An arginine stands on a helix of the target, a DinB-like domain-containing protein, offering a charged tip for hydrogen bonds and a long stem to lean against. Around it lie small alanines, a few acidic residues and a proline-bearing loop. Facing this surface is an 84-residue minibinder that presents a sheet of five strands. The structures and binding outcomes described here all come from computation, and none has been measured.

Target sequence: MAATDELATLFLEFSRKKLLNQYWPRLRECVAPLTPEQLWWRPNPASNSIGNLLLHLNGNVRQWLVASFNKDEDKRDRPAEFAAKEGAIAAELLAKLSATLDAAAAVLDRLTVAELLAPYEIQGYHVRGLDAVYQVVEHFGLHYGQIAYITKSLTGRDLGFHKELNKSGRAH

Starting binder: MRKDIDIKIYSWNIDEELKKIIEKIFEKAYDLYVEKYGEDDNAKAYIYNASDGVVAVVIENSKYQFLRVFDNKTMKLKKVLDVR

The arginine is the target's R28. In the starting model, the binder's Y46 hydrogen-bonds to it, Y10 lies across R28, E29 and A32, and Y48 rests on A32, A91 and L94. Binder loops reach the target's P33 to P36, while strands 4 and 5 cover the helix running from A91 to D102. Each trial mutates the current lead, at first this starting design, and is compared with it.

## Trial 1: F26R and E60A

The F26R/E60A variant is predicted to lose a great deal of affinity, and no reliable bound pose emerges. The binder's F26, on helix 1, has no steady target contact, while E60, on strand 3, only grazes the target's R28 and S98. Arginine may disturb the binder's own packing, or the acid near R28 may matter more than it appears to. The pair cannot be separated, and both are dropped.

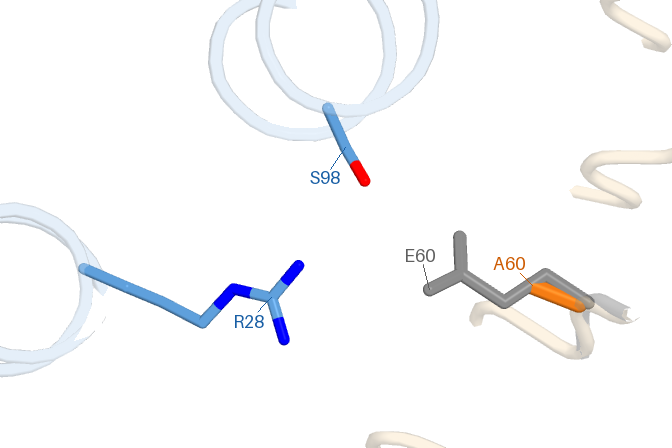
E60A laid onto the earlier pose near R28 and S98, with the old side chain gray, the new one orange and target residues blue, as in all the close-ups. Each close-up shows one of several predicted models, with close polar atoms joined by dashes; the description keeps to bonds found in a majority of the models.

## Trial 2: Y46D and D52L

The Y46D and D52L changes hurt predicted binding badly, leaving no trustworthy pose. On strand 2, Y46 both packs against the target's R28 and hydrogen-bonds to it; the loop residue D52 touches P36. Aspartate might seem a natural partner for arginine, but it lacks the ring's reach and surface. That is a plausible cause, though D52L may contribute. Neither stays.

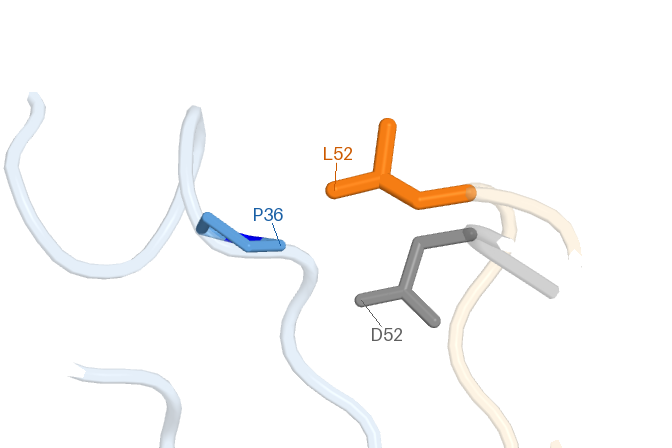
D52L beside the target's P36.

## Trial 3: K8R and Y46F

The binder carrying K8R and Y46F roughly matches the current lead in predicted binding. Position 8, on strand 1, loses its salt bridge to the target's E29, and F46 still packs on R28 without the hydrogen bond. The pose shifts, adding contacts with the target's K96 and A99 but bringing the binder's E60 near the like-charged D102. The lost polar contacts seem dispensable, or else are compensated. The lead is unchanged.

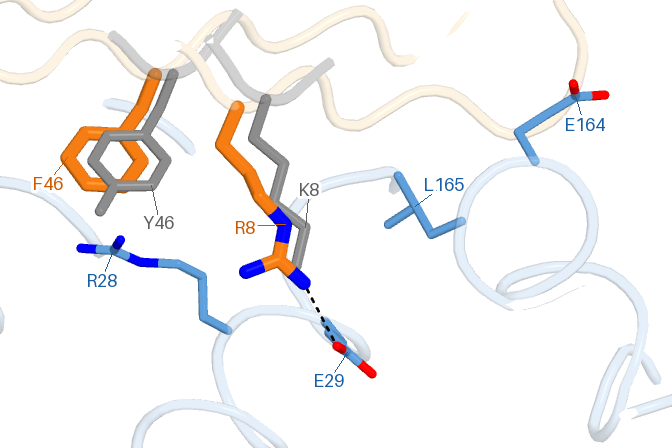
K8R and Y46F with the target's R28 and E29.

## Trial 4: W12H and A50N

Together, W12H and A50N make the binder bind better in the prediction. Both sit in loops. H12 keeps tryptophan's hydrogen bond to the backbone of the target's P33 but gives up packing on P33 and T155. Where A50 touched T35, N50 hydrogen-bonds to the backbone of A32 and packs on P33 and L34. A small amide plausibly suits this exposed stretch of backbone.

The pose also shifts: the binder's Y10 leaves R28 and gains a hydrogen bond to E29, S51 replaces D52 against P36, and V69 leaves I89. Both mutations enter the new lead.

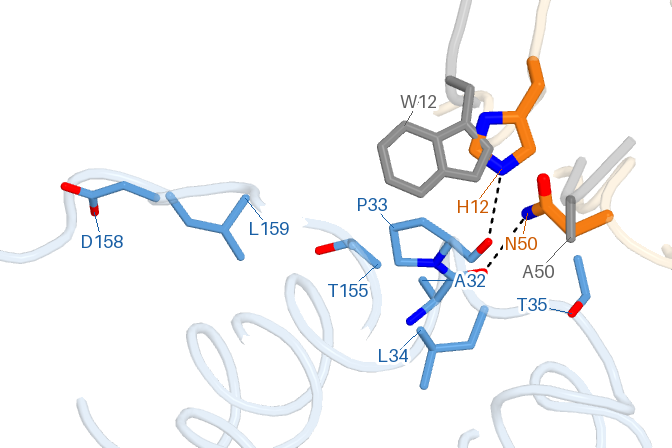
A50N and W12H around the target's A32, P33, L34, T35 and T155.

## Trial 5: V69I, V83G and R84K

The V69I/V83G/R84K variant gains predicted affinity. On strand 4, I69 reaches the target's E92, where valine had no steady contact. G83 gives up valine's packing on A95, and the terminal K84 keeps the salt bridge to D102 while also packing against it. The binder's L67 slips off A91. Isoleucine's extra carbon may help cover the stem of E92, but no mutation is tested alone. All three carry forward.

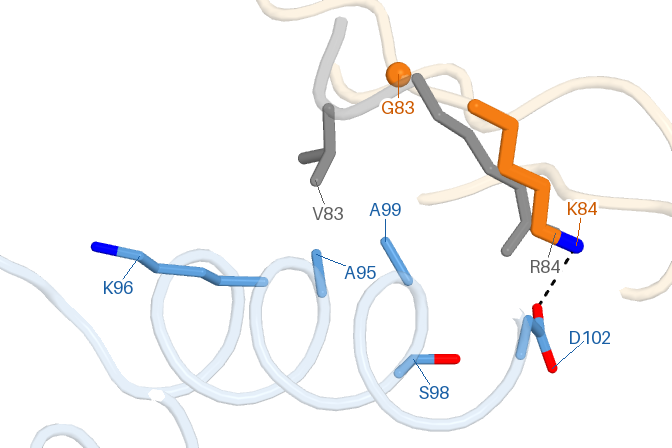
R84K and V83G along the target helix bearing A95, A99 and D102.

## Trial 6: S51N

The S51N change is about neutral for predicted binding. Serine in this binder loop touches the target's P36, whereas asparagine makes no steady contact. That touch appears to be worth little, and the current lead keeps S51.

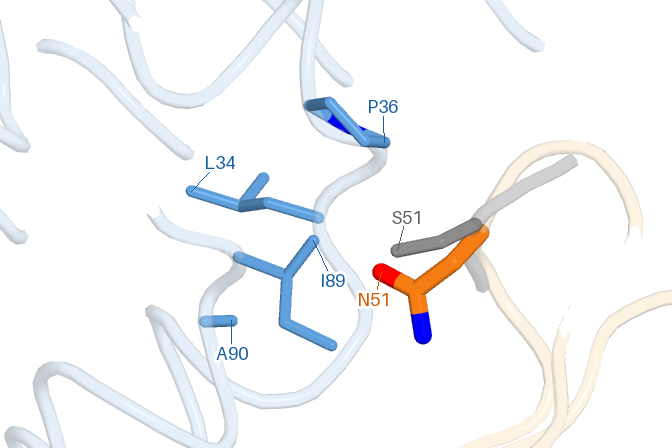
S51N near the target's P36 and I89.

## Trial 7: Y48P, E60G and L67F

With Y48P, E60G and L67F, the binder is predicted to fall far short of the current lead, and its pose becomes uncertain. In the lead, Y48 covers the target's A32, A91 and L94, E60 skims R28 and S98, and L67 packs on E92. All three sit in strands. Proline removes a backbone hydrogen-bond donor and glycine adds flexibility, so the sheet itself may suffer along with the contacts. None is kept.

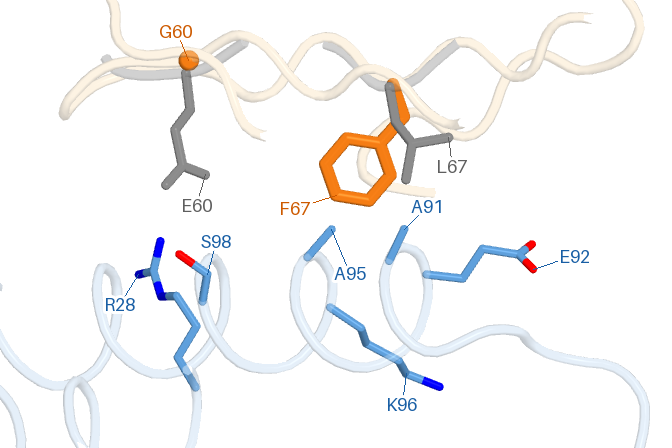
L67F and E60G laid onto the earlier pose, near the target's R28, A91, E92 and S98.

## Trial 8: D52P and Q65L

D52P and Q65L make the binder a better match for the target by prediction. P52 packs on the target's P36, which aspartate no longer touched, and may also stiffen the loop. On strand 4, L65 loses glutamine's hydrogen bond to the backbone of A95 but keeps the packing, a natural job for a nonpolar side chain.

Elsewhere, the binder's E60 forms a salt bridge with R28, S51 reaches I89, N50 moves its backbone hydrogen bond from A32 to P33, and K84 stops packing on D102. The gain could come from several of these changes. This becomes the current lead.

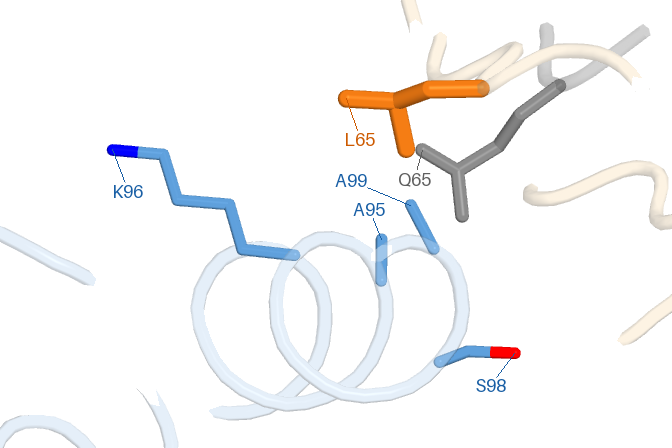
Q65L facing the target's A95, with K96, S98 and A99 nearby.

## Trial 9: Y10N and N50K

The Y10N/N50K variant suffers a large predicted loss of affinity, with no dependable pose. The lead's Y10 hydrogen-bonds to the target's E29 and rests on A32, while N50 bonds to and packs on P33. Asparagine is probably too short to replace the tyrosine, and lysine may be too long for the spot beside P33. Both are discarded.

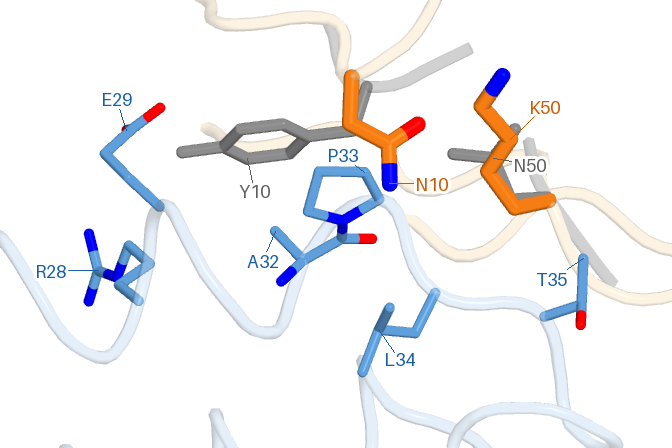
N50K and Y10N laid onto the earlier pose, by the target's E29, A32 and P33.

## Trial 10: Y10R and Y48Q

The Y10R and Y48Q changes sharply weaken predicted binding, and again the model cannot place the binder with confidence. Both tyrosines normally rest on the target's A32, with Y48 extending to A91 and L94. Arginine could in principle pair with E29, but flexible polar side chains are likely poor covers for this nonpolar patch. The tyrosines stay.

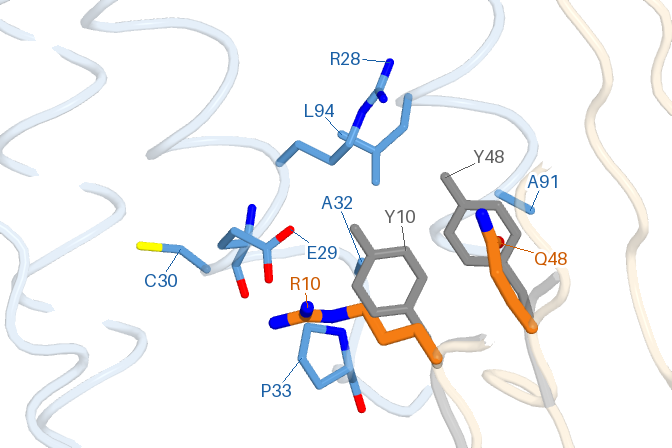
Y10R and Y48Q laid onto the earlier pose, around the target's E29, A32, A91 and L94.

## Trial 11: E60A and L67M

The binder carrying E60A and L67M is predicted to underperform the current lead by a wide margin. M67 packs on the target's A91 and E92 just as leucine does in this lead, but A60 loses the salt bridge to R28 and the hydrogen bond to S98. The binder's Y46 and N50 also lose their hydrogen bonds, and L81 leaves K96. The contacts point to the missing glutamate, although methionine is not cleared. Neither is retained.

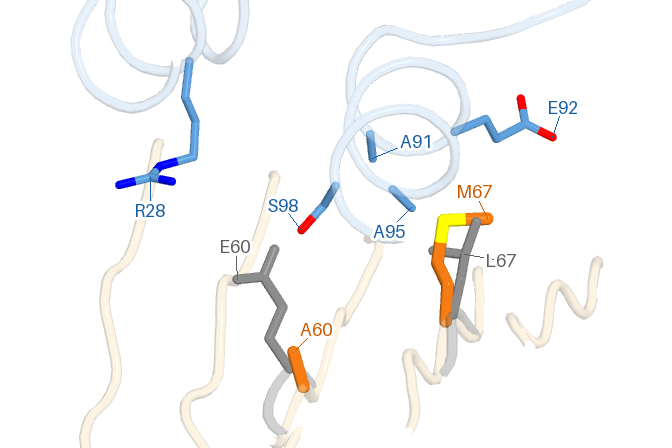
L67M and E60A with the target's R28, A91, E92 and S98.

## Trial 12: L65P and K84E

L65P and K84E make the binder bind worse in the model. P65 touches the target's A99 instead of A95, and proline is an awkward fit in a strand. K84 by now only brushes A99, and E84 has no steady contact, though its charge may be unwelcome near D102. L81 again loses K96. The current lead stands.

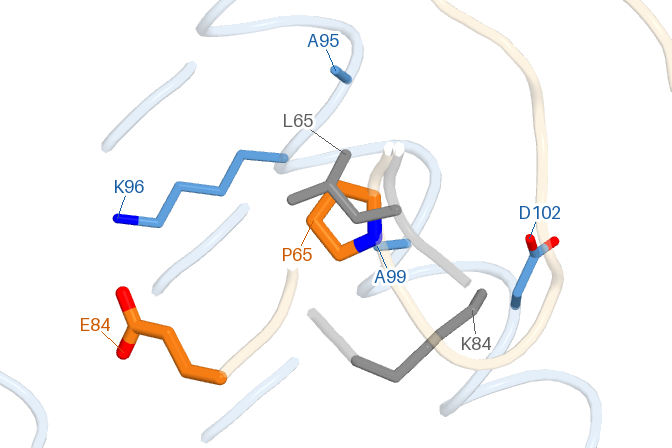
L65P and K84E by the target's A95, A99 and D102.

## Trial 13: H12W and L65Q

The H12W/L65Q variant, which restores two starting residues, loses predicted affinity. H12 lightly touches the target's P33, while W12 finds no steady contact. Q65 regains its hydrogen bond to the backbone of A95, and K84 packs on D102, but in the shifted pose E60 loses its salt bridge to R28 and L81 leaves K96. Recovering a hydrogen bond need not pay if the rest of the interface moves. H12 and L65 remain.

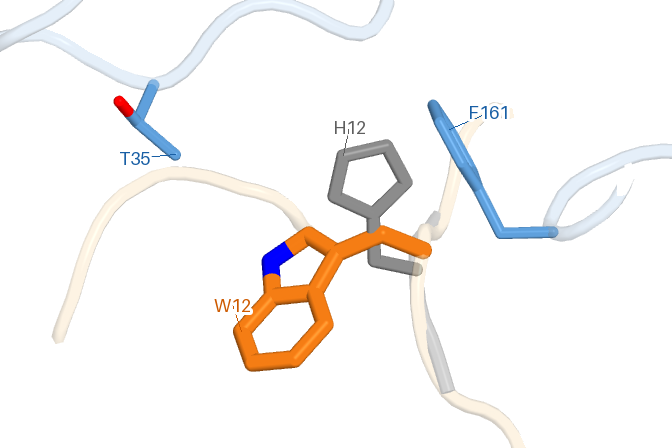
H12W near the target's T35 and F161, with the old binder laid onto the new pose.

## Trial 14: L81F

The L81F change leaves predicted binding about where it was. On strand 5, leucine packs on the target's K96, and phenylalanine spreads onto A95 and A99 as well. Meanwhile the binder's K79 stops packing on E92, which may offset the added surface. The lead keeps L81.

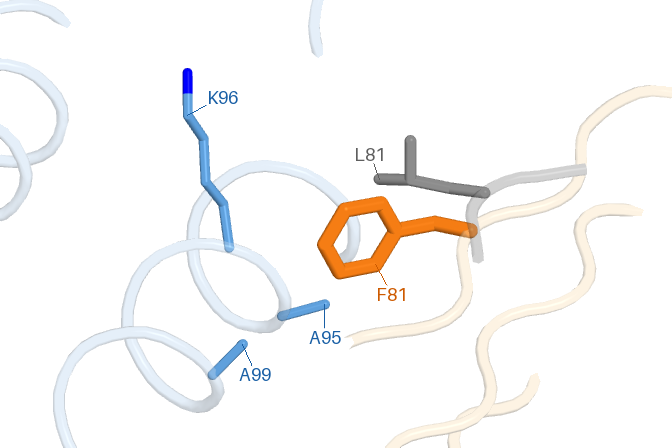
L81F against the target's A95, K96 and A99.

## Trial 15: N50T and L81A

Carrying N50T and L81A, the binder is expected to perform much like the current lead. T50 still packs on the target's P33 but loses the backbone hydrogen bond, while H12 gains one to the same residue. A81 loses contact with K96, and Y46 loses its hydrogen bond to R28. Position 81 thus seems tolerant of both larger and smaller side chains, and H12 may cover for N50. Neither mutation is adopted.

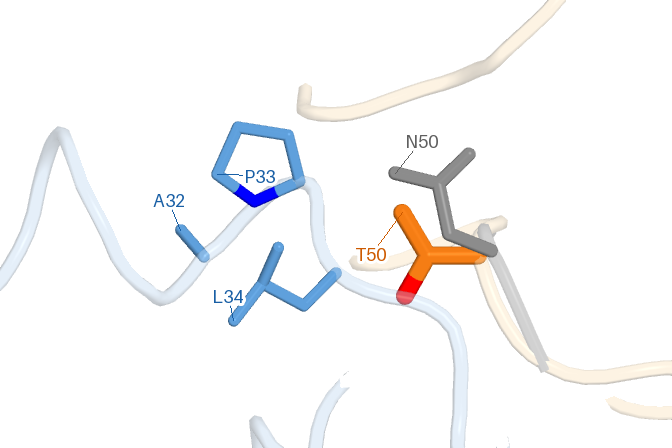
N50T beside the target's A32, P33 and L34.

## Trial 16: Y48L

Y48L alone makes the binder bind far worse in the prediction. Leucine still touches the target's A32 and A91 and picks up A90, but no longer reaches L94. The binder's E60 also loses its hydrogen bond to S98, and L81 leaves K96. Being hydrophobic is evidently not enough here: the patch seems to need tyrosine's length and flat ring, and perhaps its hydroxyl. Y48 stays.

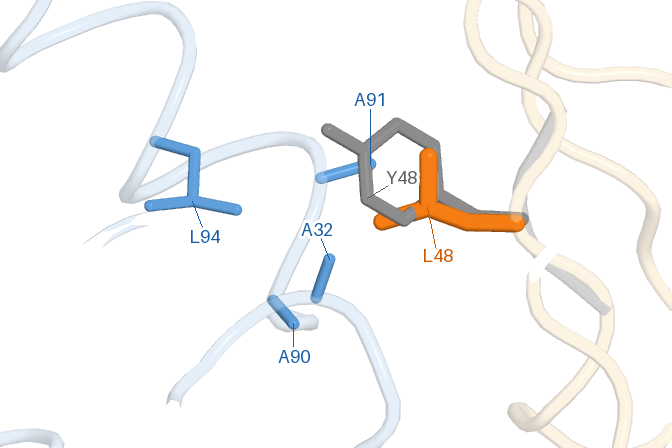
Y48L among the target's A32, A90, A91 and L94, with the old binder laid onto the new pose.

## Trial 17: V58T

The V58T variant gains predicted affinity. On strand 3, valine packs on the target's A95, whereas the similarly shaped but more polar threonine only grazes A91 and A95. H12 gains a hydrogen bond to the backbone of P33, N50 switches its bond back to A32, and Y46 loses its bond to R28. These contacts do not clearly explain the gain. The mutation is kept.

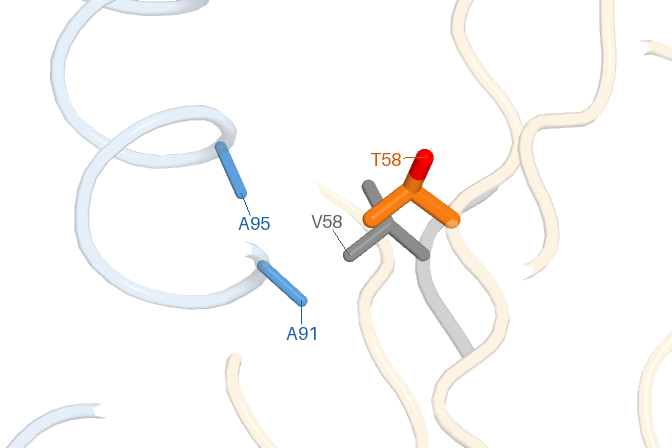
V58T facing the target's A91 and A95.

## What this target wants

The V58T variant is the best design overall, predicted to bind far better than the start and with a confidently modelled interface. It carries W12H, A50N, D52P, V58T, Q65L, V69I, V83G and R84K.

Final binder: MRKDIDIKIYSHNIDEELKKIIEKIFEKAYDLYVEKYGEDDNAKAYIYNNSPGVVAVTIENSKYLFLRIFDNKTMKLKKVLDGK

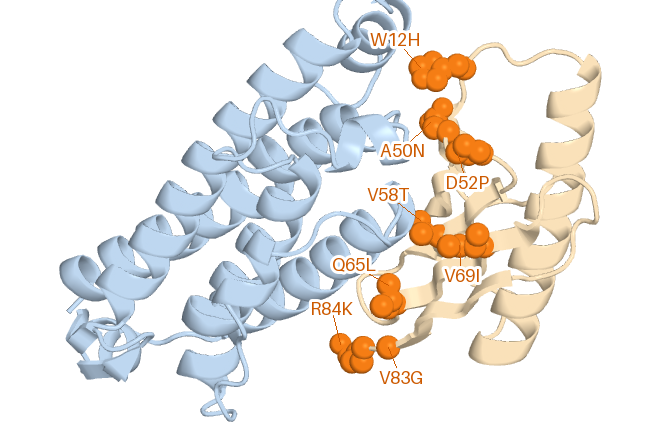
The final complex, with the target pale blue, the binder pale orange and side chains that differ from the start as orange spheres.

The predictions favor an aromatic center. The clearest case is the binder's Y48, which covers the target's A32, A91 and L94 and, in the final model, hydrogen-bonds to R28. Y10 bridges E29 and A32, and position 46 lays a ring against R28, where the hydroxyl seems optional. They also favor glutamate at binder position 60, pairing with R28 and S98. Every variant lacking it fares far worse, though each carries other mutations too.

Along the target's loop, the models prefer compact backbone partners at binder positions 12 and 50, here histidine and asparagine, and proline at 52 against P36. Across the target's I89 to A95, they favor aliphatic side chains at 65, 67 and 69, with K79 pairing with E92 and threonine preferred to valine at 58. Binder positions 51 and 81 look forgiving. The predictions argue against trading the central rings for nonaromatic side chains, removing the acid beside R28, or putting proline into the contacting strands.